User: The target is an RNA-binding S4 domain-containing protein from Enterobacterales.

Target sequence: MKEKPTETVRLDKWLWAARFYKTRALAREMIEGGKVHYNGQRSKPGKIVELDAMLTLRQGNDERTVRIIGITEQRRPASEAVNLYEETAESIEKREKNGPGAQNERPDHAAP

Starting nanobody, numbered sequentially along the chain: EVQLVESGGGLVQAGGSLRLSCVASGISFNLYVMAWYRQPPGNERDWVATIISDATFYADSVKGRFTVSRDNAKNTLYLQMNSLEPEDTATYYCWDLFRDIWGQGTLVTVSS

Expert: All structures and binding outcomes here are computed by a model, not measured.

User: The binder's CDR1 residue Tyr32 rests against target Thr65 and Glu90 and hydrogen-bonds to Thr88 and the Ser91 backbone. What happens to binding with Tyr32Leu?

Expert: Binding probably deteriorates, so the starting design remains the baseline. The model cannot place this variant reliably. Leucine lacks tyrosine's reach and hydroxyl, which may suit this polar patch.

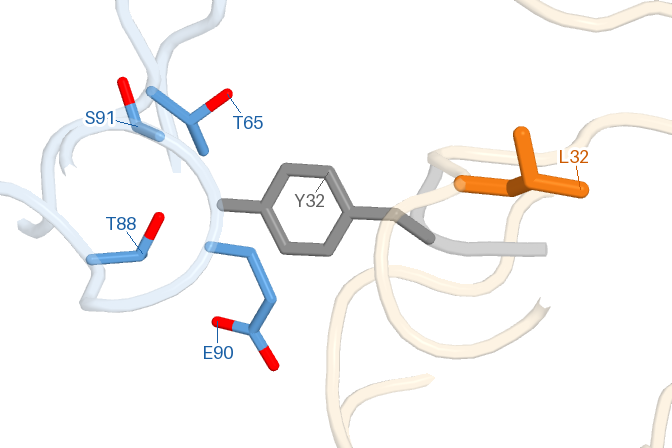
Tyr32Leu beside target Thr65, Thr88, Glu90 and Ser91, with the old side chain gray, the new one orange and target residues blue. Here and below, any dashes link polar atoms that lie close in one sampled model; the text follows the consensus of the predictions, so the two can differ.

User: Binder Phe57, in CDR2, lies against target Asn39 and Met54. Which way does Phe57Thr shift affinity?

Expert: Downward; predicted affinity drops sharply, and the pose becomes uncertain. Small, polar threonine probably covers the greasy methionine poorly.

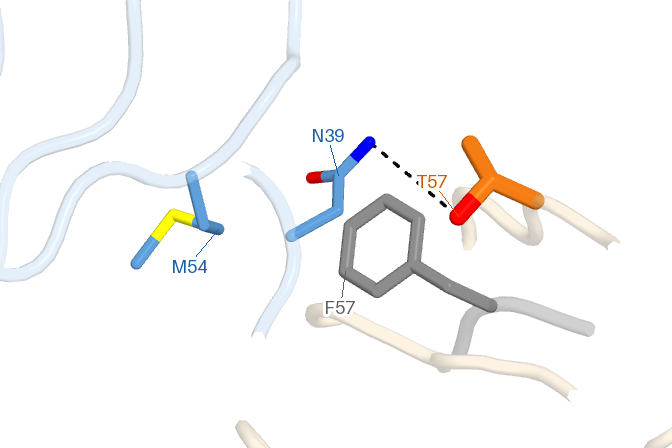
Phe57Thr with target Asn39 and Met54.

User: Binder Asp100, in CDR3, has no lasting contact with the target. Does Asp100Asn make the binder less effective?

Expert: No, it is predicted to be about equally effective, and the baseline stands. Asparagine also makes no stable contact, so the charge here seems to matter little.

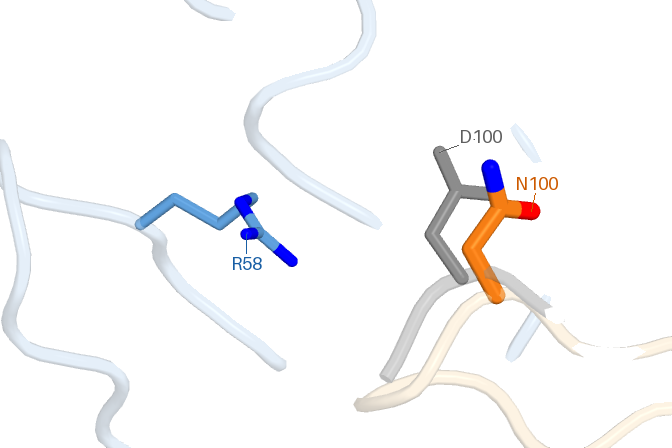
Asp100Asn with target Arg58.

User: Binder Ile52, in CDR2, touches target Met54. Is Ile52Leu likely to reinforce the interaction?

Expert: No, it likely stays as it is, and isoleucine is kept. Leucine reaches target Asn39, Met54 and Thr56, but binder Val33 loses its contact with Thr56. The gain and loss may cancel.

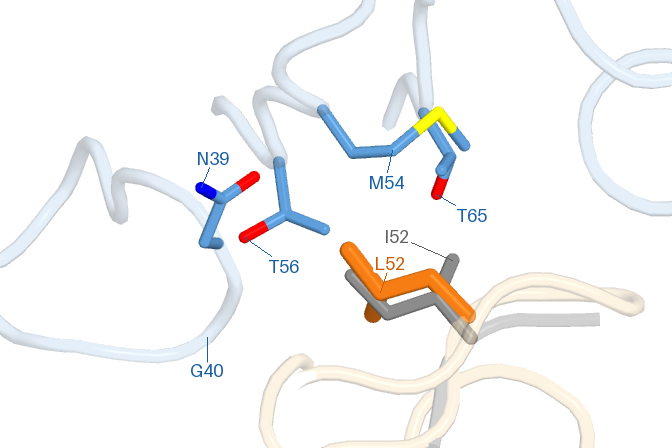
Ile52Leu with target Asn39, Met54 and Thr56.

User: Binder Phe57 covers target Asn39 and Met54, while CDR3's Phe98 meets target Thr56 and Glu63 and hydrogen-bonds through its backbone to Arg58. Does Phe57Leu with Phe98Leu retain, exceed or fall short of baseline binding?

Expert: It is predicted to fall far short, with no dependable binding geometry. Replacing two rings may remove too much contact surface, but neither substitution can be singled out.

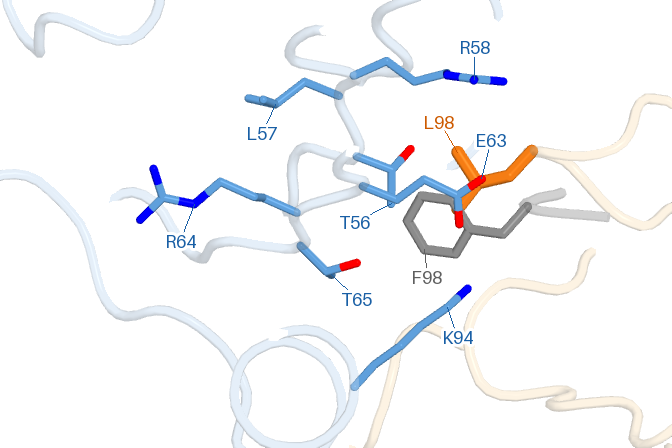
Phe98Leu with target Thr56, Arg58 and Glu63.

User: Binder Ser53, in CDR2, hydrogen-bonds to target Glu90. What happens with Ser53Val?

Expert: Binding probably deteriorates greatly, and the model finds no convincing placement. Valine cannot donate that hydrogen bond and would put a nonpolar group beside a carboxylate, a likely source of the penalty.

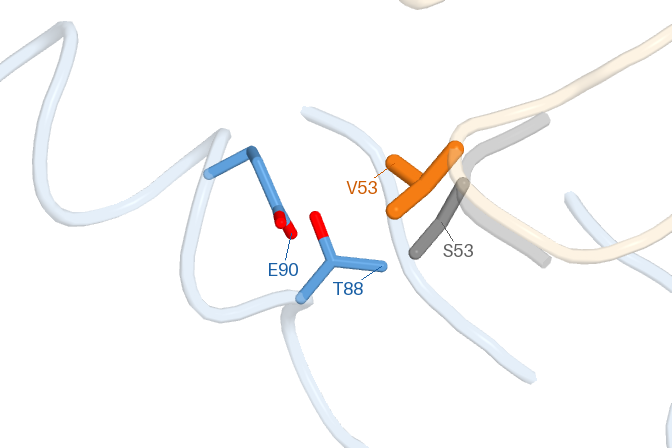
Ser53Val with target Thr88 and Glu90.

User: Binder Phe98 contacts target Thr56, Arg58 and Glu63. In which direction does Phe98Lys move affinity?

Expert: Downward; affinity likely drops, and the pose is unresolved. Lysine could in principle pair with Glu63, but the nearby target Arg58 and Lys94 may repel it.

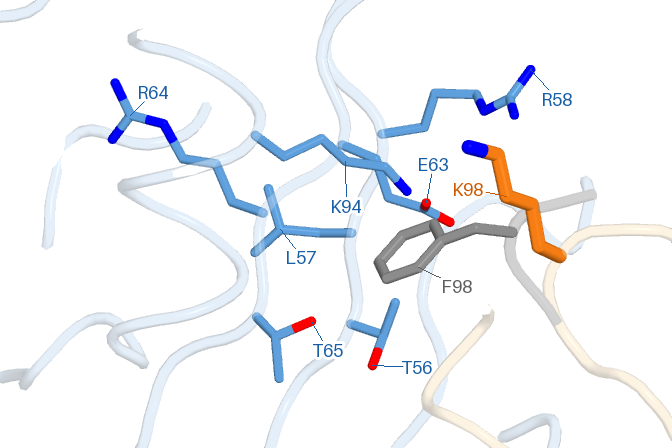
Phe98Lys with target Thr56, Arg58, Glu63 and Lys94.

User: Does Phe98Gln, replacing that same ring beside target Thr56 and Glu63, make the binder less effective?

Expert: No, it is predicted to be more effective, and this variant becomes the baseline. Glutamine only grazes target Glu63, Thr65 and Lys94. Binder Leu97 gains contact with target Gly40, while binder Val33 loses its hold on Thr56. A neutral, polar side chain may suit these charged surroundings, but the contacts do not clearly explain the gain.

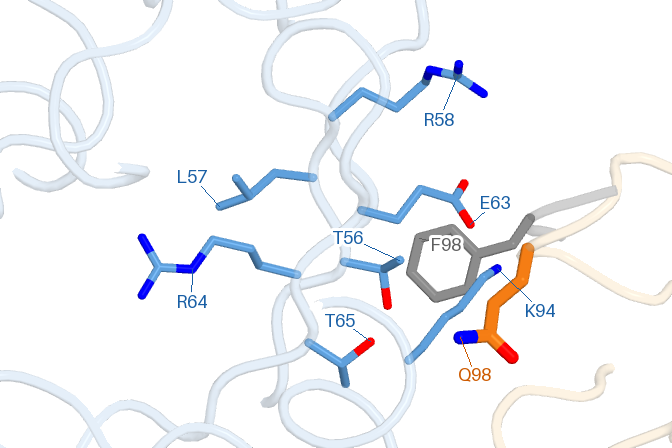
Phe98Gln with target Glu63, Thr65 and Lys94.

User: Binder Asn30, in CDR1, makes no stable target contact, and Phe57 sits on target Asn39 and Met54. Is Asn30Leu with Phe57Tyr likely to reinforce the interaction?

Expert: No, it is likely undermined severely, with no trustworthy pose. The added hydroxyl may fit poorly at 57, or leucine may disturb CDR1; the pair leaves this open.

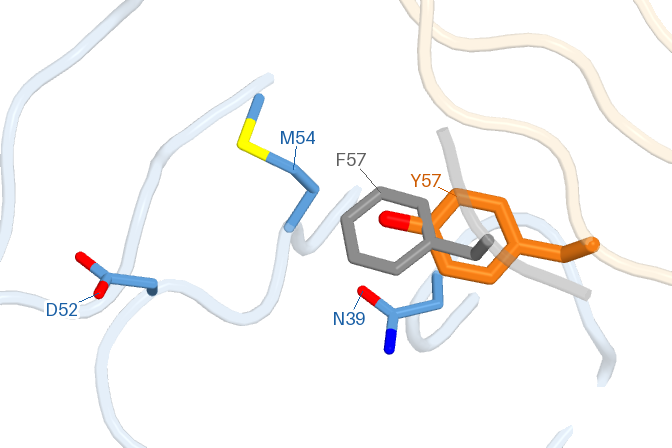
Phe57Tyr with target Asn39, Asp52 and Met54.

User: In this baseline, binder Tyr32 touches target Glu90, and Ile52 touches target Met54. How does Tyr32Ser with Ile52Pro compare?

Expert: Predicted binding falls far short, and the docking is uncertain. Serine removes most of the side chain at 32, and proline may distort CDR2. Either or both could be responsible.

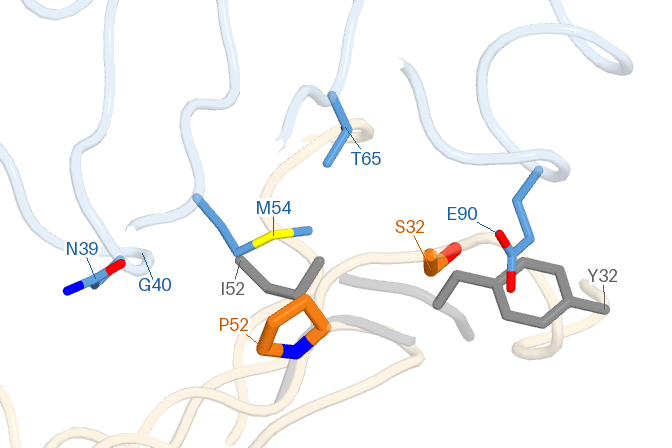
Tyr32Ser and Ile52Pro overlaid on the baseline's pose, with target Asn39, Met54, Thr65 and Glu90.

User: Binder Phe57 meets target Asn39 and Met54, and CDR3's Leu97 meets target His37, Gly40 and Thr56. What happens with Phe57Ser and Leu97Phe together?

Expert: Binding probably deteriorates steeply, and the model settles on no clear arrangement. Serine may leave Met54 uncovered, as suspected for threonine, so the result says little about phenylalanine at 97.

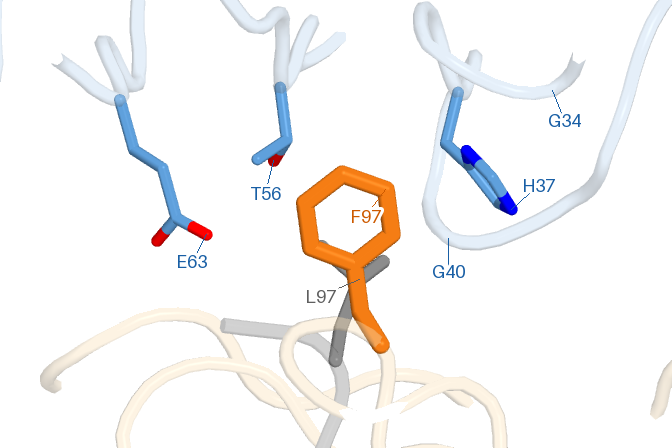
Leu97Phe with target His37, Gly40 and Thr56.

User: Which way does Phe57Val alone shift affinity, at the same contact with target Asn39 and Met54?

Expert: Downward; affinity likely drops a long way, again without a reliable pose. Being nonpolar is apparently not enough, and valine may simply be too short.

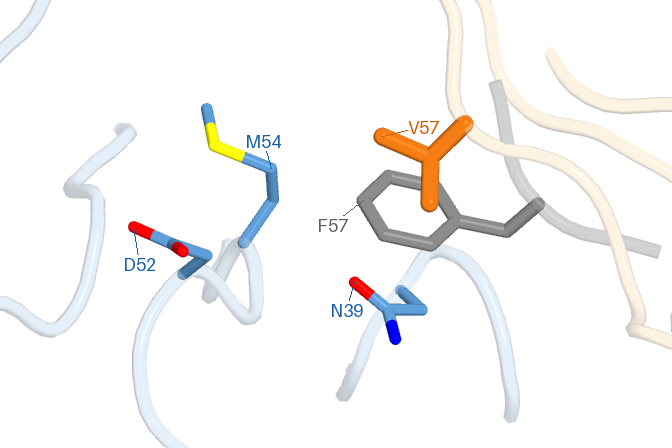
Phe57Val with target Asn39, Asp52 and Met54.

User: Binder Val33, in CDR1, just brushes target Thr56 and Thr65, and Leu97 contacts target His37, Gly40 and Thr56. Does Val33Asn with Leu97Ile make the binder less effective?

Expert: No, the prediction is more effective, and both substitutions join the baseline. Asn33 hydrogen-bonds to Thr65, while Ile97 keeps only the Thr56 contact. Giving the threonine a polar partner plausibly helps, though the two contributions cannot be separated.

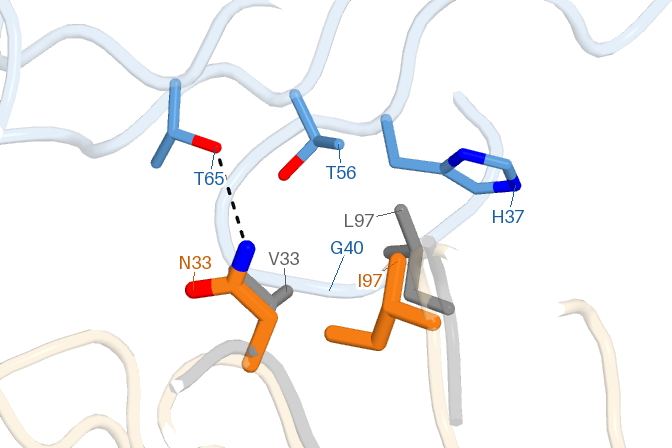
Val33Asn and Leu97Ile with target His37, Gly40, Thr56 and Thr65.

User: Binder Phe57 still lies on target Asn39 and Met54, and CDR3's Arg99 has no persistent target contact. Is Phe57Ile with Arg99Ser likely to reinforce the interaction?

Expert: No, it is likely left about level, and neither substitution is kept. Ile57 touches Asn39 but not Met54, Ser99 makes no stable contact, and binder Ile97 picks up target His37. So a ring at 57 is not essential here. Isoleucine may supply enough bulk, or Arg99Ser or the updated baseline may cushion the loss.

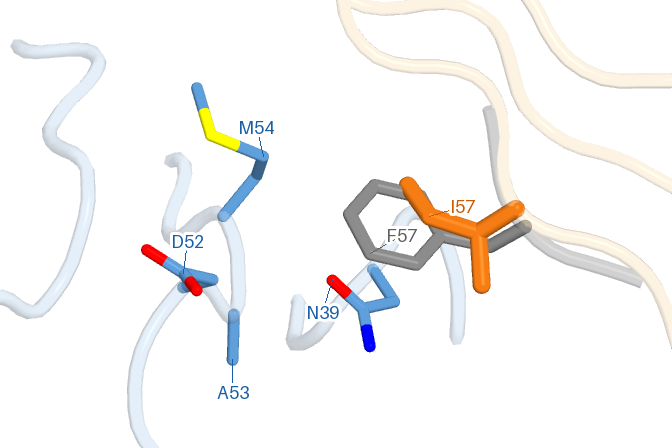
Phe57Ile with target Asn39 and Met54.

User: Binder Gln98 now rests against target Glu63. Does the reversal Gln98Phe retain, exceed or fall short of baseline binding?

Expert: It is predicted to exceed it and becomes the baseline. The ring contacts target Thr56, Leu57, Glu63 and Arg64, the backbone hydrogen bond to Arg58 returns, and binder Ile97 gains target His37. Phenylalanine reaches more residues than it did originally, which suggests that Asn33 and Ile97 let it seat better. The preference at 98 appears to depend on the rest of the interface.

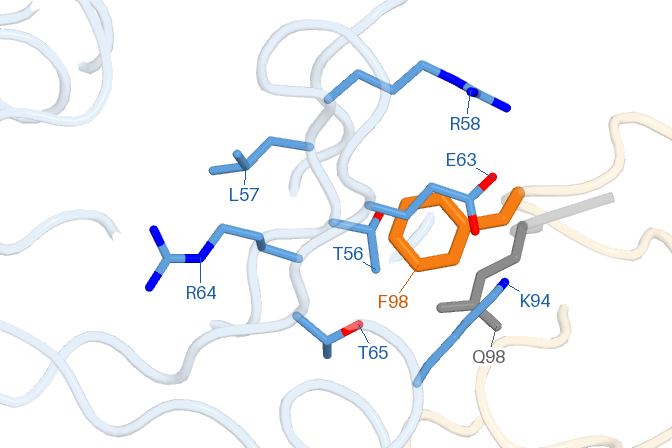
Gln98Phe with target Thr56, Leu57, Arg58, Glu63 and Arg64.

User: Binder Asn33 hydrogen-bonds to target Thr65, and Ile52 touches target Met54. What happens with Asn33Gln and Ile52Val?

Expert: Binding probably deteriorates greatly, and the placement is doubtful. The longer glutamine may overshoot Thr65 and the shorter valine may miss Met54, but neither is tested alone.

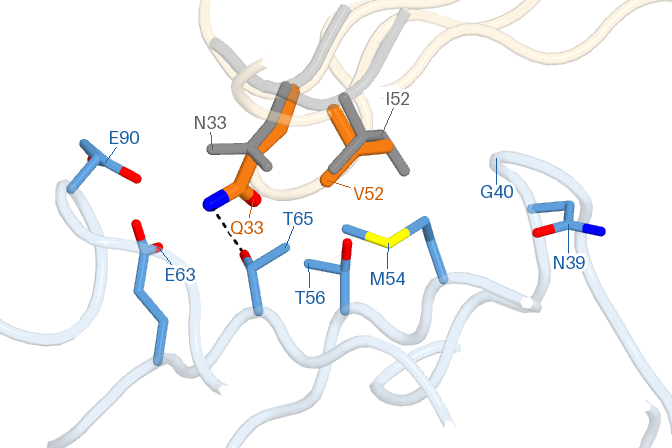
Asn33Gln and Ile52Val with target Met54, Thr56 and Thr65.

User: Binder Thr50, in CDR2, fits against target Asn39 and Gly40 and hydrogen-bonds to the Asn39 backbone. CDR3's Trp95 lies on target His37. Which way does Thr50Arg with Trp95Gln shift affinity?

Expert: Downward; predicted affinity drops heavily, with no well-defined complex. Arginine may crowd the target loop, and glutamine gives up the broad ring against His37. Their shares of the loss are unknown.

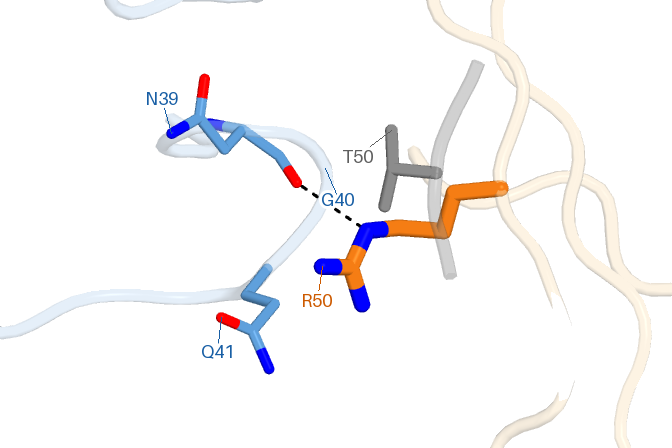
Thr50Arg with target Asn39, Gly40 and Gln41.

User: Binder Tyr32 still touches target Glu90. Does Tyr32Asn make the binder less effective?

Expert: Yes, it is predicted to be less effective, so tyrosine stays. Asparagine keeps the Glu90 contact, but binder Ile97 loses target His37. Since both leucine and asparagine fare worse, the large ring may help position the binder as a whole.

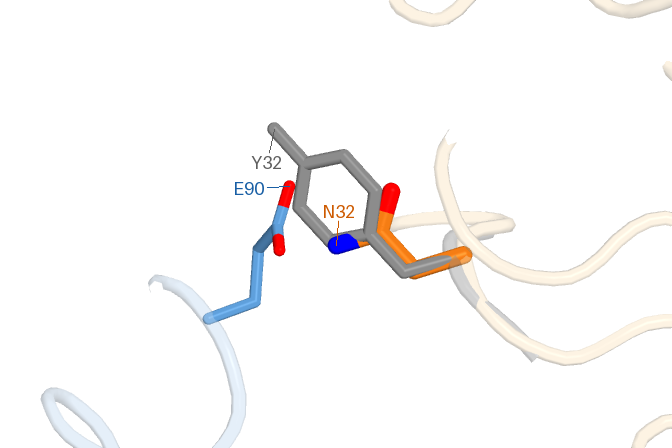
Tyr32Asn with target Glu90.

User: Which design is best overall?

Expert: It is the one carrying Val33Asn and Leu97Ile, with Phe98 restored. Its predicted binding is far better than the starting design's, and its interface is modelled with confidence.

Final sequence: EVQLVESGGGLVQAGGSLRLSCVASGISFNLYNMAWYRQPPGNERDWVATIISDATFYADSVKGRFTVSRDNAKNTLYLQMNSLEPEDTATYYCWDIFRDIWGQGTLVTVSS

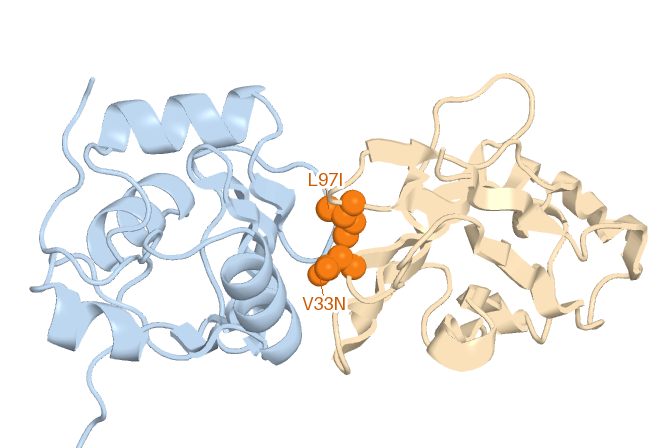
The final complex, with the target pale blue, the binder pale orange and the side chains that differ from the start as orange spheres.

User: What does this target want from a binder?

Expert: The predictions favor nonpolar coverage of the target's strands, with well-placed hydrogen bonds around it. Binder Ile52, Ala55 and Phe57 gather around target Met54. Leucine is tolerated at 52, while 57 favors hydrophobic bulk, with phenylalanine the best-supported choice. Binder Trp95 and Ile97 cover target His37, and Phe98 spans target Thr56, Leu57, Glu63 and Arg64 while its backbone bonds to Arg58. That ring is preferred over glutamine once Asn33 and Ile97 are present.

Among polar contacts, the predictions favor a small hydrogen-bond donor at binder position 53 and tyrosine at 32, both facing target Glu90. The best design also pairs binder Asn33 with target Thr65. Binder Thr50, Tyr37 and Trp47 hold the target's Asn39 to Gln41 loop, though none is tested alone.

The predictions argue against small side chains at binder position 57, valine at 53, lysine at 98 and shrinking Tyr32. Binder positions 99 and 100 make no lasting contact and appear more forgiving.